Q: A flexible, greasy methionine sits among a crowd of arginines on a helix of this target, a Fic/DOC family protein from an unclassified Methanothrix. I'd like to know what a binder needs in order to hold that surface.
Target sequence: MEKLTEEKVTQIHDFLIAEMGGNPGIRDRATLYFLVEAINHEKDLFRKAAYALFLADRHPFWDGQKRTAFALADFILRENSYRFNRDDRTEIMRVIIRIAEYRCPEGEVIDAIAEWIKKKALMLE
Starting binder, a minibinder of 65 residues: MSKRDEDEEMIRAGRRRVLAKRAAGAKPSDLTEEERDIVAAYIMLEALDGGLSEEAEVLHEYLRQ

Computed backbone of the complex, before any changes:
Amino acid sequence: MEKLTEEKVTQIHDFLIAEMGGNPGIRDRATLYFLVEAINHEKDLFRKAAYALFLADRHPFWDGQKRTAFALADFILRENSYRFNRDDRTEIMRVIIRIAEYRCPEGEVIDAIAEWIKKKALMLE
Amino acid sequence: MSKRDEDEEMIRAGRRRVLAKRAAGAKPSDLTEEERDIVAAYIMLEALDGGLSEEAEVLHEYLRQ
């Protein structure tokens, strides 16, 4: 996978705001920077995608955190020949909606999310 | 009642609430964060399957206002 950039994440975010509404703009540029760096430094695919979903907790944009988090995780998986299993649609929606409710240490949250993604991802043909 | 059944009911109820608010003339900005998140996730997952259902398309057009 090519290195992720703040520009790419922002492009995904801006597209989703345009399609589904909400206030545009970055709330915390430093948070966005460190999130992108964390994703790029993670070697395990499912942990990379888990850090992407953790964007919903870190709140780098004014609106659209959950939408952006999911789209980014999906982008990472697809760039690495995986996708979420659409038969698990309801569970995926639940995780997206509730992801910011985690209150455990970051390491434990990332491990739990990564294990869940590993169970729900399918290899593309 | 299982967690899966509860989650499905929450999601369906949220979509129904948004459709009812739309029918009553509410603006997309009047939706709660939870309501917007439910509808947005529904639309995004539908789009990943290669096409929007009629309900997803109605909700998408509403959110774009």
What does the site look like, and how does the starting binder meet it?

A: The methionine is the target's Met93. Around it lie greasy Phe70, Ile92, Ile96 and Ile97, and the positive charges of Lys66, Arg67, Arg86, Arg89, Arg94 and Arg98. The binder's helix 2 covers the middle, with Met44 and Leu45 in the greasy patch. Its helix 1 runs near Arg94, and its helix 3 meets Glu19 and Met20. The structures are computed, and every effect discussed here rests on how a structure prediction model scores the interface, not on a measurement.

Q: Can you tell me whether Ala41Leu, in the middle of helix 2, improves or worsens binding to the target?

A: It improves it, by a large predicted margin, so this variant becomes the working design. Ala41 is a small side chain resting on the target's Met93. Leu41 still meets Met93 and also reaches Lys66 and Ile96. Nearby, the binder's Ile11 gains Ile97, while Glu33 loses its salt bridge with Lys66 and ends up near the target's Asp63, another negative charge. The likely reason for the gain is that a larger greasy side chain covers more of a greasy patch.

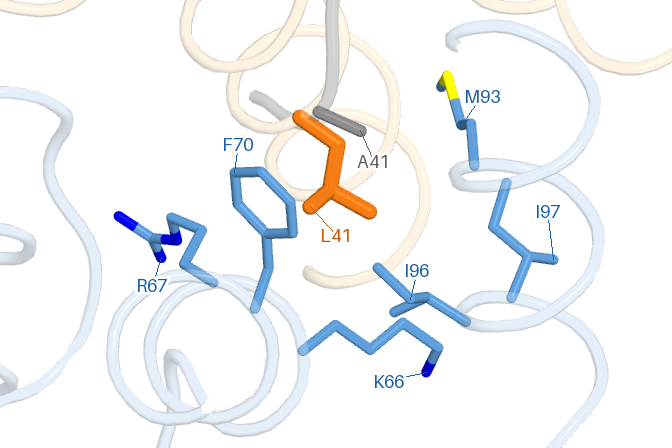
Ala41Leu, with the old side chain in gray, the new one in orange and target residues including Lys66, Met93 and Ile96 in blue. Only one of the repeated predictions is pictured each time, with dashes for its possible hydrogen bonds; the text goes by what most predictions agree on, which may be fewer bonds.

Q: Suppose Arg4Asp were introduced into the binder, near the start of helix 1. What would happen to its binding?

A: Probably little change at all, by prediction, so the working design stays as it is. Arg4 has only a faint contact with the target's Arg94, which carries the same charge. Asp4 rests against Arg94 and forms salt bridges with both Arg94 and Arg98. Opposite charges should suit each other here, yet the prediction stays flat. The binder's Arg36 does lose its contact with Arg67, but the contacts don't settle why the new bridges bring no gain.

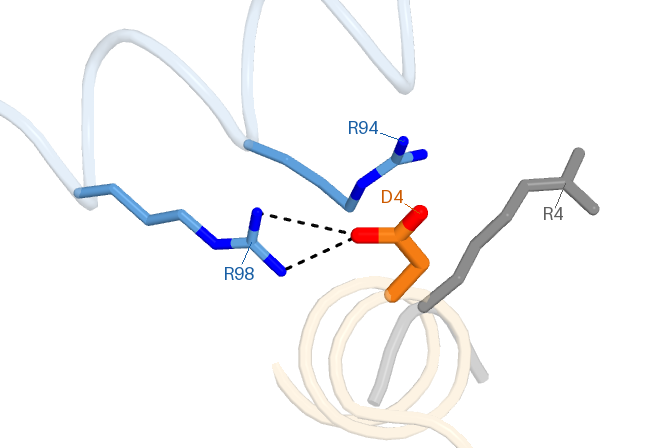
Arg4Asp beside the target's Arg94 and Arg98.

Q: Thinking about Arg4Asp + Glu8Asp for the binder, with both positions on helix 1. Worth it?

A: Probably, yes. A plain gain in binding is predicted, and the pair joins Leu41 in the working design. Asp4 makes the same salt bridges with Arg94 and Arg98 as before. Glu8 touches only Thr90 of the target, whereas Asp8 touches Thr90 and Arg94 and adds a salt bridge with Arg94. More negative charge facing the arginines is a plausible reason. Arg4Asp alone looks flat, so the second change seems to matter, but Glu8Asp has not been tried by itself.

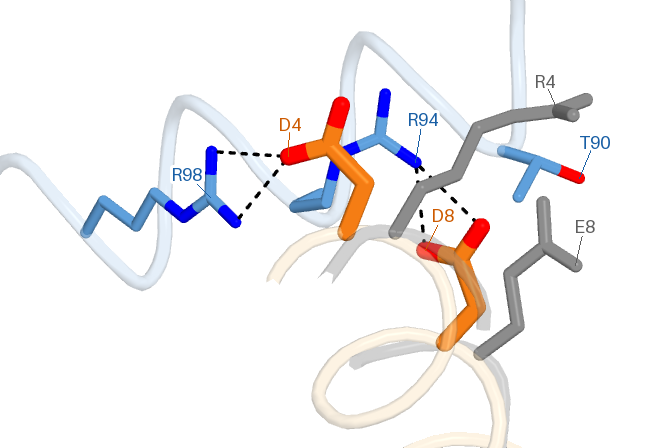
Arg4Asp + Glu8Asp, with the target's Thr90, Arg94 and Arg98.

Q: What verdict would you give Glu33Lys + Asp49Asn for binding the target? One is on helix 2, the other in the loop after it.

A: Neutral; predicted binding is flat, and the variant is not carried forward. Glu33 lies near the target's Asp63, where two negative charges meet. Lys33 rests against Asp63 but comes close to Lys66, so one clash of charge may simply replace another. At the loop, Asp49 touches Arg86, while Asn49, which has no charge, touches Arg83 instead.

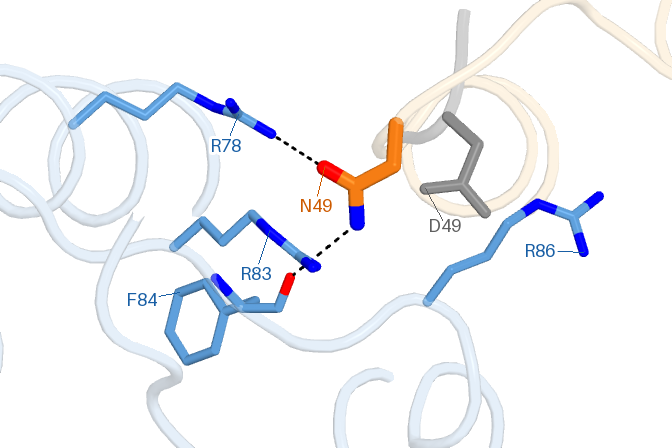
The Asp49Asn change, with the target's Arg78, Arg83, Phe84 and Arg86.

Q: Assess whether Lys3Arg + Glu33Lys damages binding to the target. Lys3 is at the start of helix 1.

A: It doesn't; predicted binding is stable, and the working design is kept. Lys3 only brushes Arg98 and Tyr102 of the target, and Arg3 ends up near Arg98 with the same positive charge. Lys33 this time has just a light contact with Trp62 and Asp63. The backbone of the binder's Leu48 gains a hydrogen bond to Arg78. None of this amounts to a strong new hold.

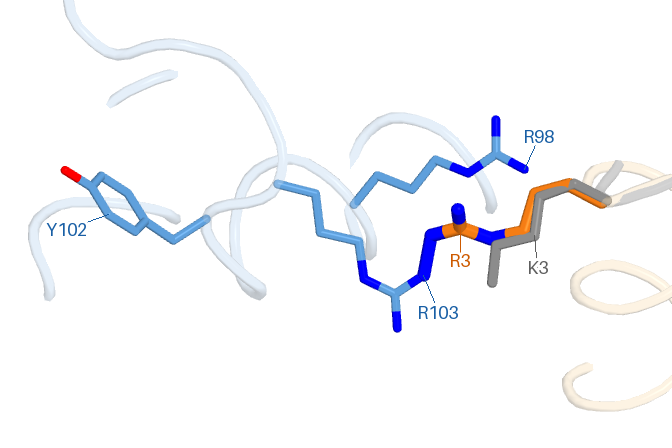
The Lys3Arg change near the target's Arg98, Tyr102 and Arg103.

Q: Would you expect Lys3Arg alone to help this binder engage the target?

A: No, engagement seems unaffected in the prediction, and the working design stands. Lys3 has only that light touch on Arg98 and Tyr102, and Arg3 again sits near Arg98. The charge is positive before and after, which probably explains why so little changes.

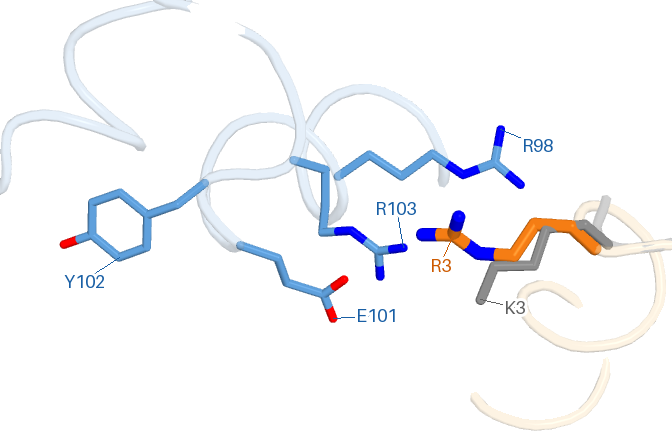
Lys3Arg near the target's Arg98, Glu101, Tyr102 and Arg103.

Q: Can you tell me whether Glu33Lys alone improves or worsens binding to the target?

A: Neither; it looks neutral in the prediction, and the working design does not change. Glu33 is near Asp63 without a favorable contact, and Lys33 makes only slight contact with Trp62 and Asp63. Reversing the charge removes a mismatch, but the lysine finds no firm partner, so a flat result is reasonable.

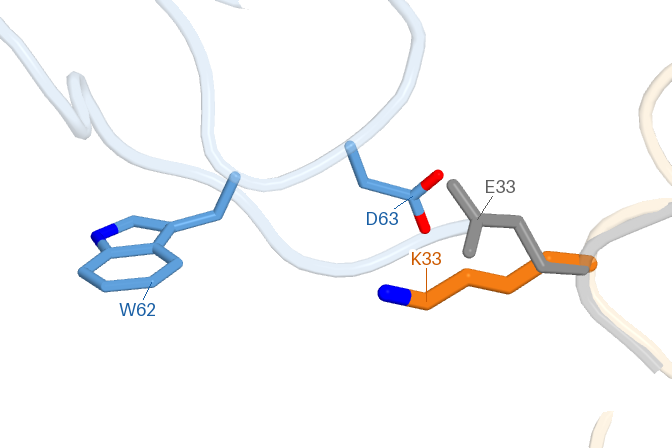
Glu33Lys beside the target's Trp62 and Asp63.

Q: Suppose Glu61Ala were introduced into the binder, on helix 3. What would happen to its binding?

A: Probably little change at all, by prediction, and the variant is set aside. Neither Glu61 nor Ala61 has a lasting contact with the target. With nothing held before or after, losing the charge likely costs the interface nothing.

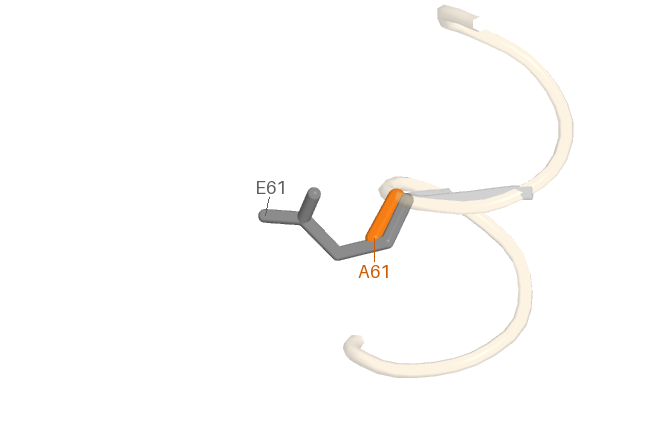
Glu61Ala on helix 3, with no target residue close enough to be drawn.

Q: Thinking about Ala40Glu for the binder, next to Leu41 on helix 2. Worth it?

A: Probably not; binding is predicted to fall by a large margin, so Ala40 stays. Ala40 lies against the target's Met20 and Arg67. Glu40 keeps both contacts and adds a salt bridge with Arg67, but the binder's Asp37 loses its own salt bridge with that arginine, and Arg36 leaves Gly21. His60 gains a hydrogen bond to the backbone of Glu19. A longer, polar side chain may suit this spot poorly, though the contacts alone don't account for so large a drop.

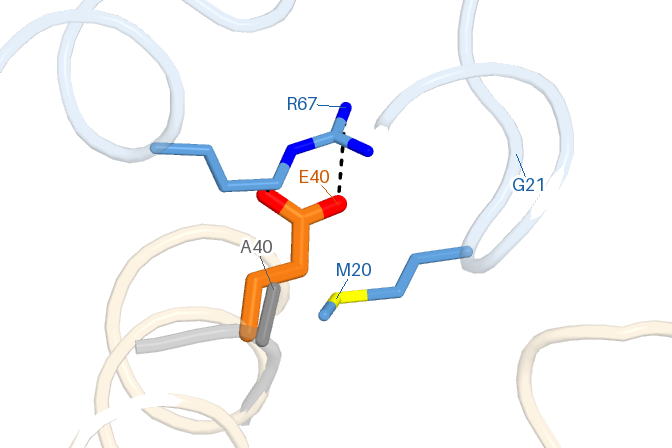
Ala40Glu with the target's Met20, Gly21 and Arg67.

Q: What verdict would you give Lys3Arg + Asp30Glu for binding the target? Asp30 is in the loop before helix 2.

A: Neutral; predicted binding is flat, and nothing is carried forward. Arg3 merely grazes Arg98, much as Lys3 did. Asp30 and Glu30 both lack a lasting contact with the target, and both are negative. Neither position appears to carry any of the interface.

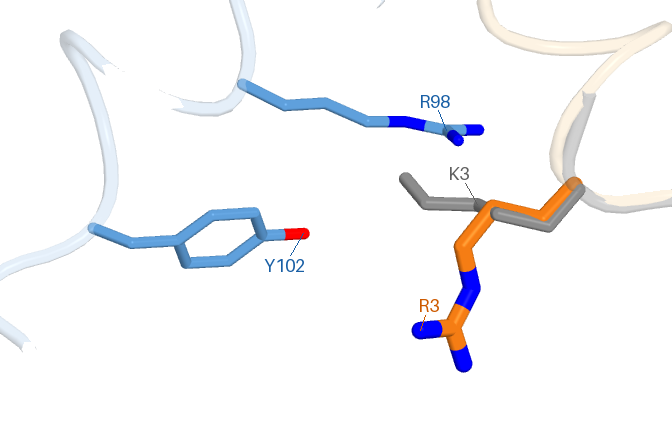
The Lys3Arg change with the target's Arg98 and Tyr102.

Q: Assess whether Asp49Asn + Glu61Ala damages binding to the target.

A: It doesn't; predicted binding is stable, and the working design remains. Asn49 rests on Arg86 just as Asp49 did, and position 61 is still clear of the target. In the working design Asp49 touches Arg86 without a salt bridge, so giving up its charge probably costs little.

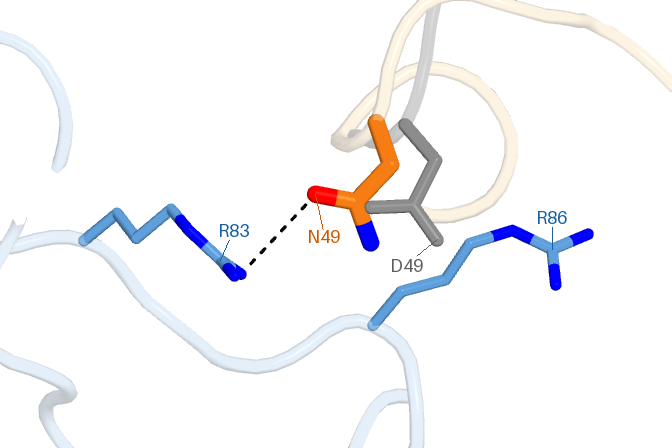
The Asp49Asn change with the target's Arg83 and Arg86.

Q: Would you expect Tyr42Ser + Arg64Met to help this binder engage the target? These are on helices 2 and 3.

A: No, it should hinder engagement; the predicted loss is large, and the variant is dropped. Directly, little changes: position 42 has a faint contact with Met93 before and after, and position 64 has the same with Glu19. Farther away, Asp4 loses its contact and salt bridges with Arg94 and Arg98, which may be part of the loss. The contacts don't show how the two changes lead to that, or which one is responsible.

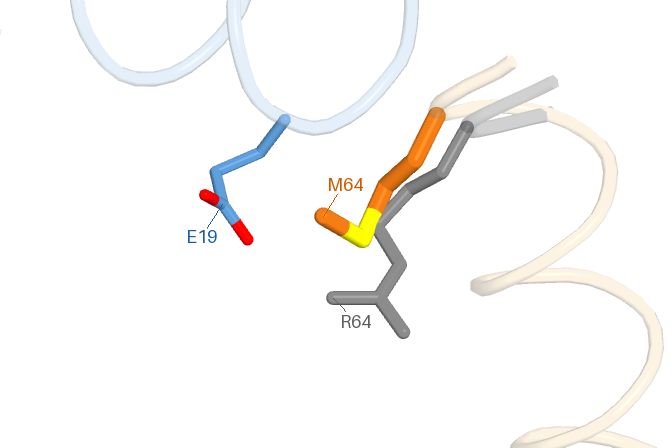
The Arg64Met change near the target's Glu19.

Q: Can you tell me whether Asp4Lys improves or worsens binding to the target?

A: It worsens it, plainly, in the prediction, so Asp4 is kept. Asp4 holds Arg94 and Arg98 through salt bridges. Lys4 loses both and sits near Arg94 with a matching positive charge, and Lys3 now comes close to Arg98 as well. Repulsion between like charges is the likely reason. Met10 of the binder gains Ile97, but that doesn't make up for it.

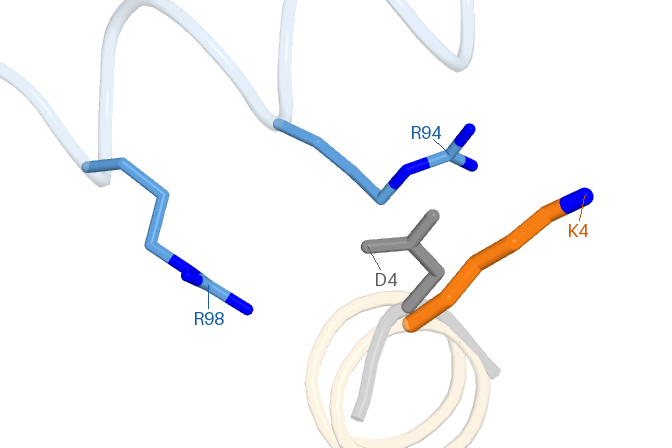
Asp4Lys facing the target's Arg94 and Arg98.

Q: Suppose Leu45Pro + Glu46Asp were introduced into the binder, both on helix 2. What would happen to its binding?

A: It would probably weaken, and plainly so, by prediction; the working design is unchanged. Leu45 reaches Phe70, Arg89, Ile92 and Met93. Pro45 keeps Phe70 and Arg89 and adds Arg86, but loses Ile92 and Met93. Asp46 keeps Glu46's salt bridges with Arg86 and Arg89, though the backbone hydrogen bond to Arg86 is gone. Proline tends to disrupt helices and here covers less of the greasy patch, a possible reason, but the two changes can't be separated.

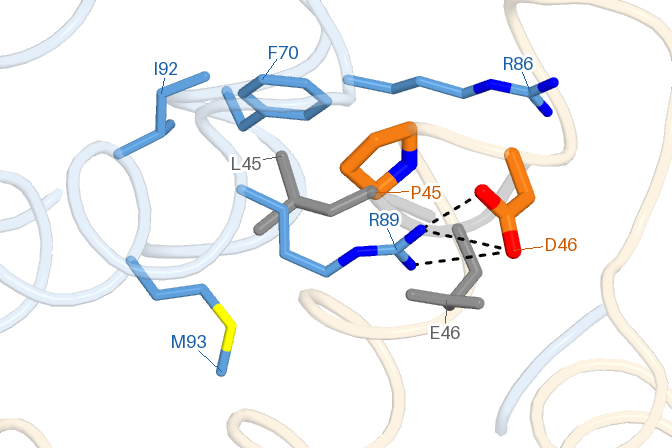
Leu45Pro + Glu46Asp with the target's Phe70, Arg86, Arg89, Ile92 and Met93.

Q: Thinking about Lys3Arg + Glu6Arg for the binder, both on helix 1. Worth it?

A: Not for binding; no change is expected, and the working design stays. Arg3 rests against Arg98 despite their shared charge. Position 6 has no lasting contact with the target as either glutamate or arginine, so even a reversal of charge there probably goes unnoticed.

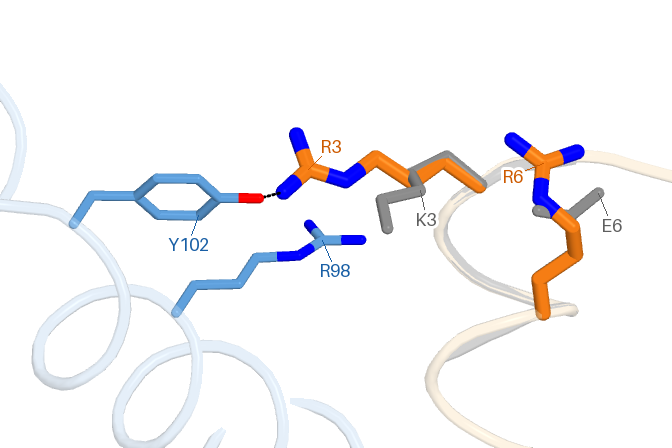
Lys3Arg + Glu6Arg near the target's Arg98 and Tyr102.

Q: What verdict would you give Ile11Met + Ala40Gln for binding the target? That pairs helix 1 with helix 2.

A: Unfavourable; predicted binding goes down by a large margin, and neither change is kept. Met11 touches the same Met93, Arg94 and Ile97 as Ile11. Gln40 stays against Met20 and Arg67 and gains hydrogen bonds to Arg67 and to the backbone of Met20. Even so, Asp37 loses its salt bridge with Arg67 and Arg36 leaves Gly21, as with Glu40. A longer, polar side chain at 40 may again be the trouble, but Ile11Met could contribute.

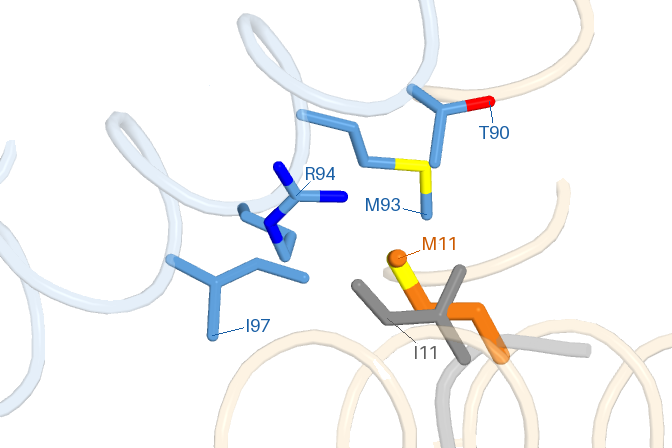
The Ile11Met change with the target's Thr90, Met93, Arg94 and Ile97.

Q: Which design stands as the best, then?

A: The one carrying Arg4Asp, Glu8Asp and Ala41Leu, predicted to bind far better than the starting binder.
Best design: MSKDDEDDEMIRAGRRRVLAKRAAGAKPSDLTEEERDIVALYIMLEALDGGLSEEAEVLHEYLRQ

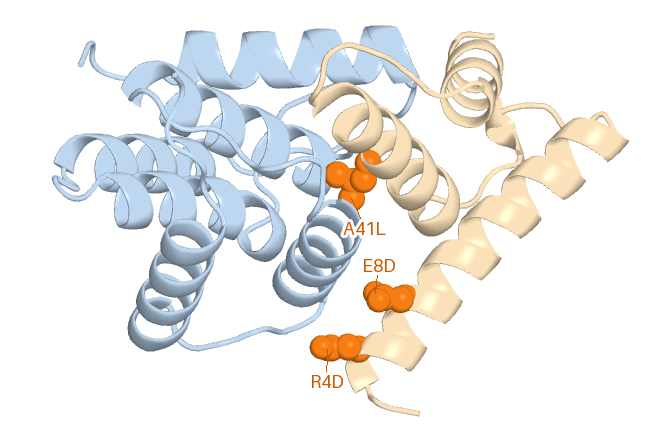
The whole complex, with the target in pale blue, the binder in pale orange and the side chains that differ from the start as orange spheres.

Q: So what does this target want from a binder?

A: The predictions favor a greasy core with negative charge around it. On helix 2, position 41 wants a large greasy side chain against Met93 and Ile96. Met44 and Leu45 fill the rest of the patch; Met44 was never varied, and proline at 45 was tried only alongside Glu46Asp. On helix 1, aspartates at 4, 7 and 8 face Arg94 and Arg98. Lysine at 4 is predicted to hurt, while the gain at 4 and 8 appears only when both change. Asp37 and Glu46 offer similar charge pairing to Lys66, Arg67, Arg86 and Arg89, though neither was tested alone.

Position 40 seems to want something small: glutamate there is predicted to do great harm, and so is glutamine, though that came with Ile11Met. Tyr42 and Arg64 are best left as a pair, for reasons the contacts don't reveal. Positions 3, 6, 30, 33, 49 and 61 tolerate the changes tried, with little predicted effect. The broader lesson is that a new salt bridge or hydrogen bond is no guarantee of a gain, especially when neighbors lose their own contacts.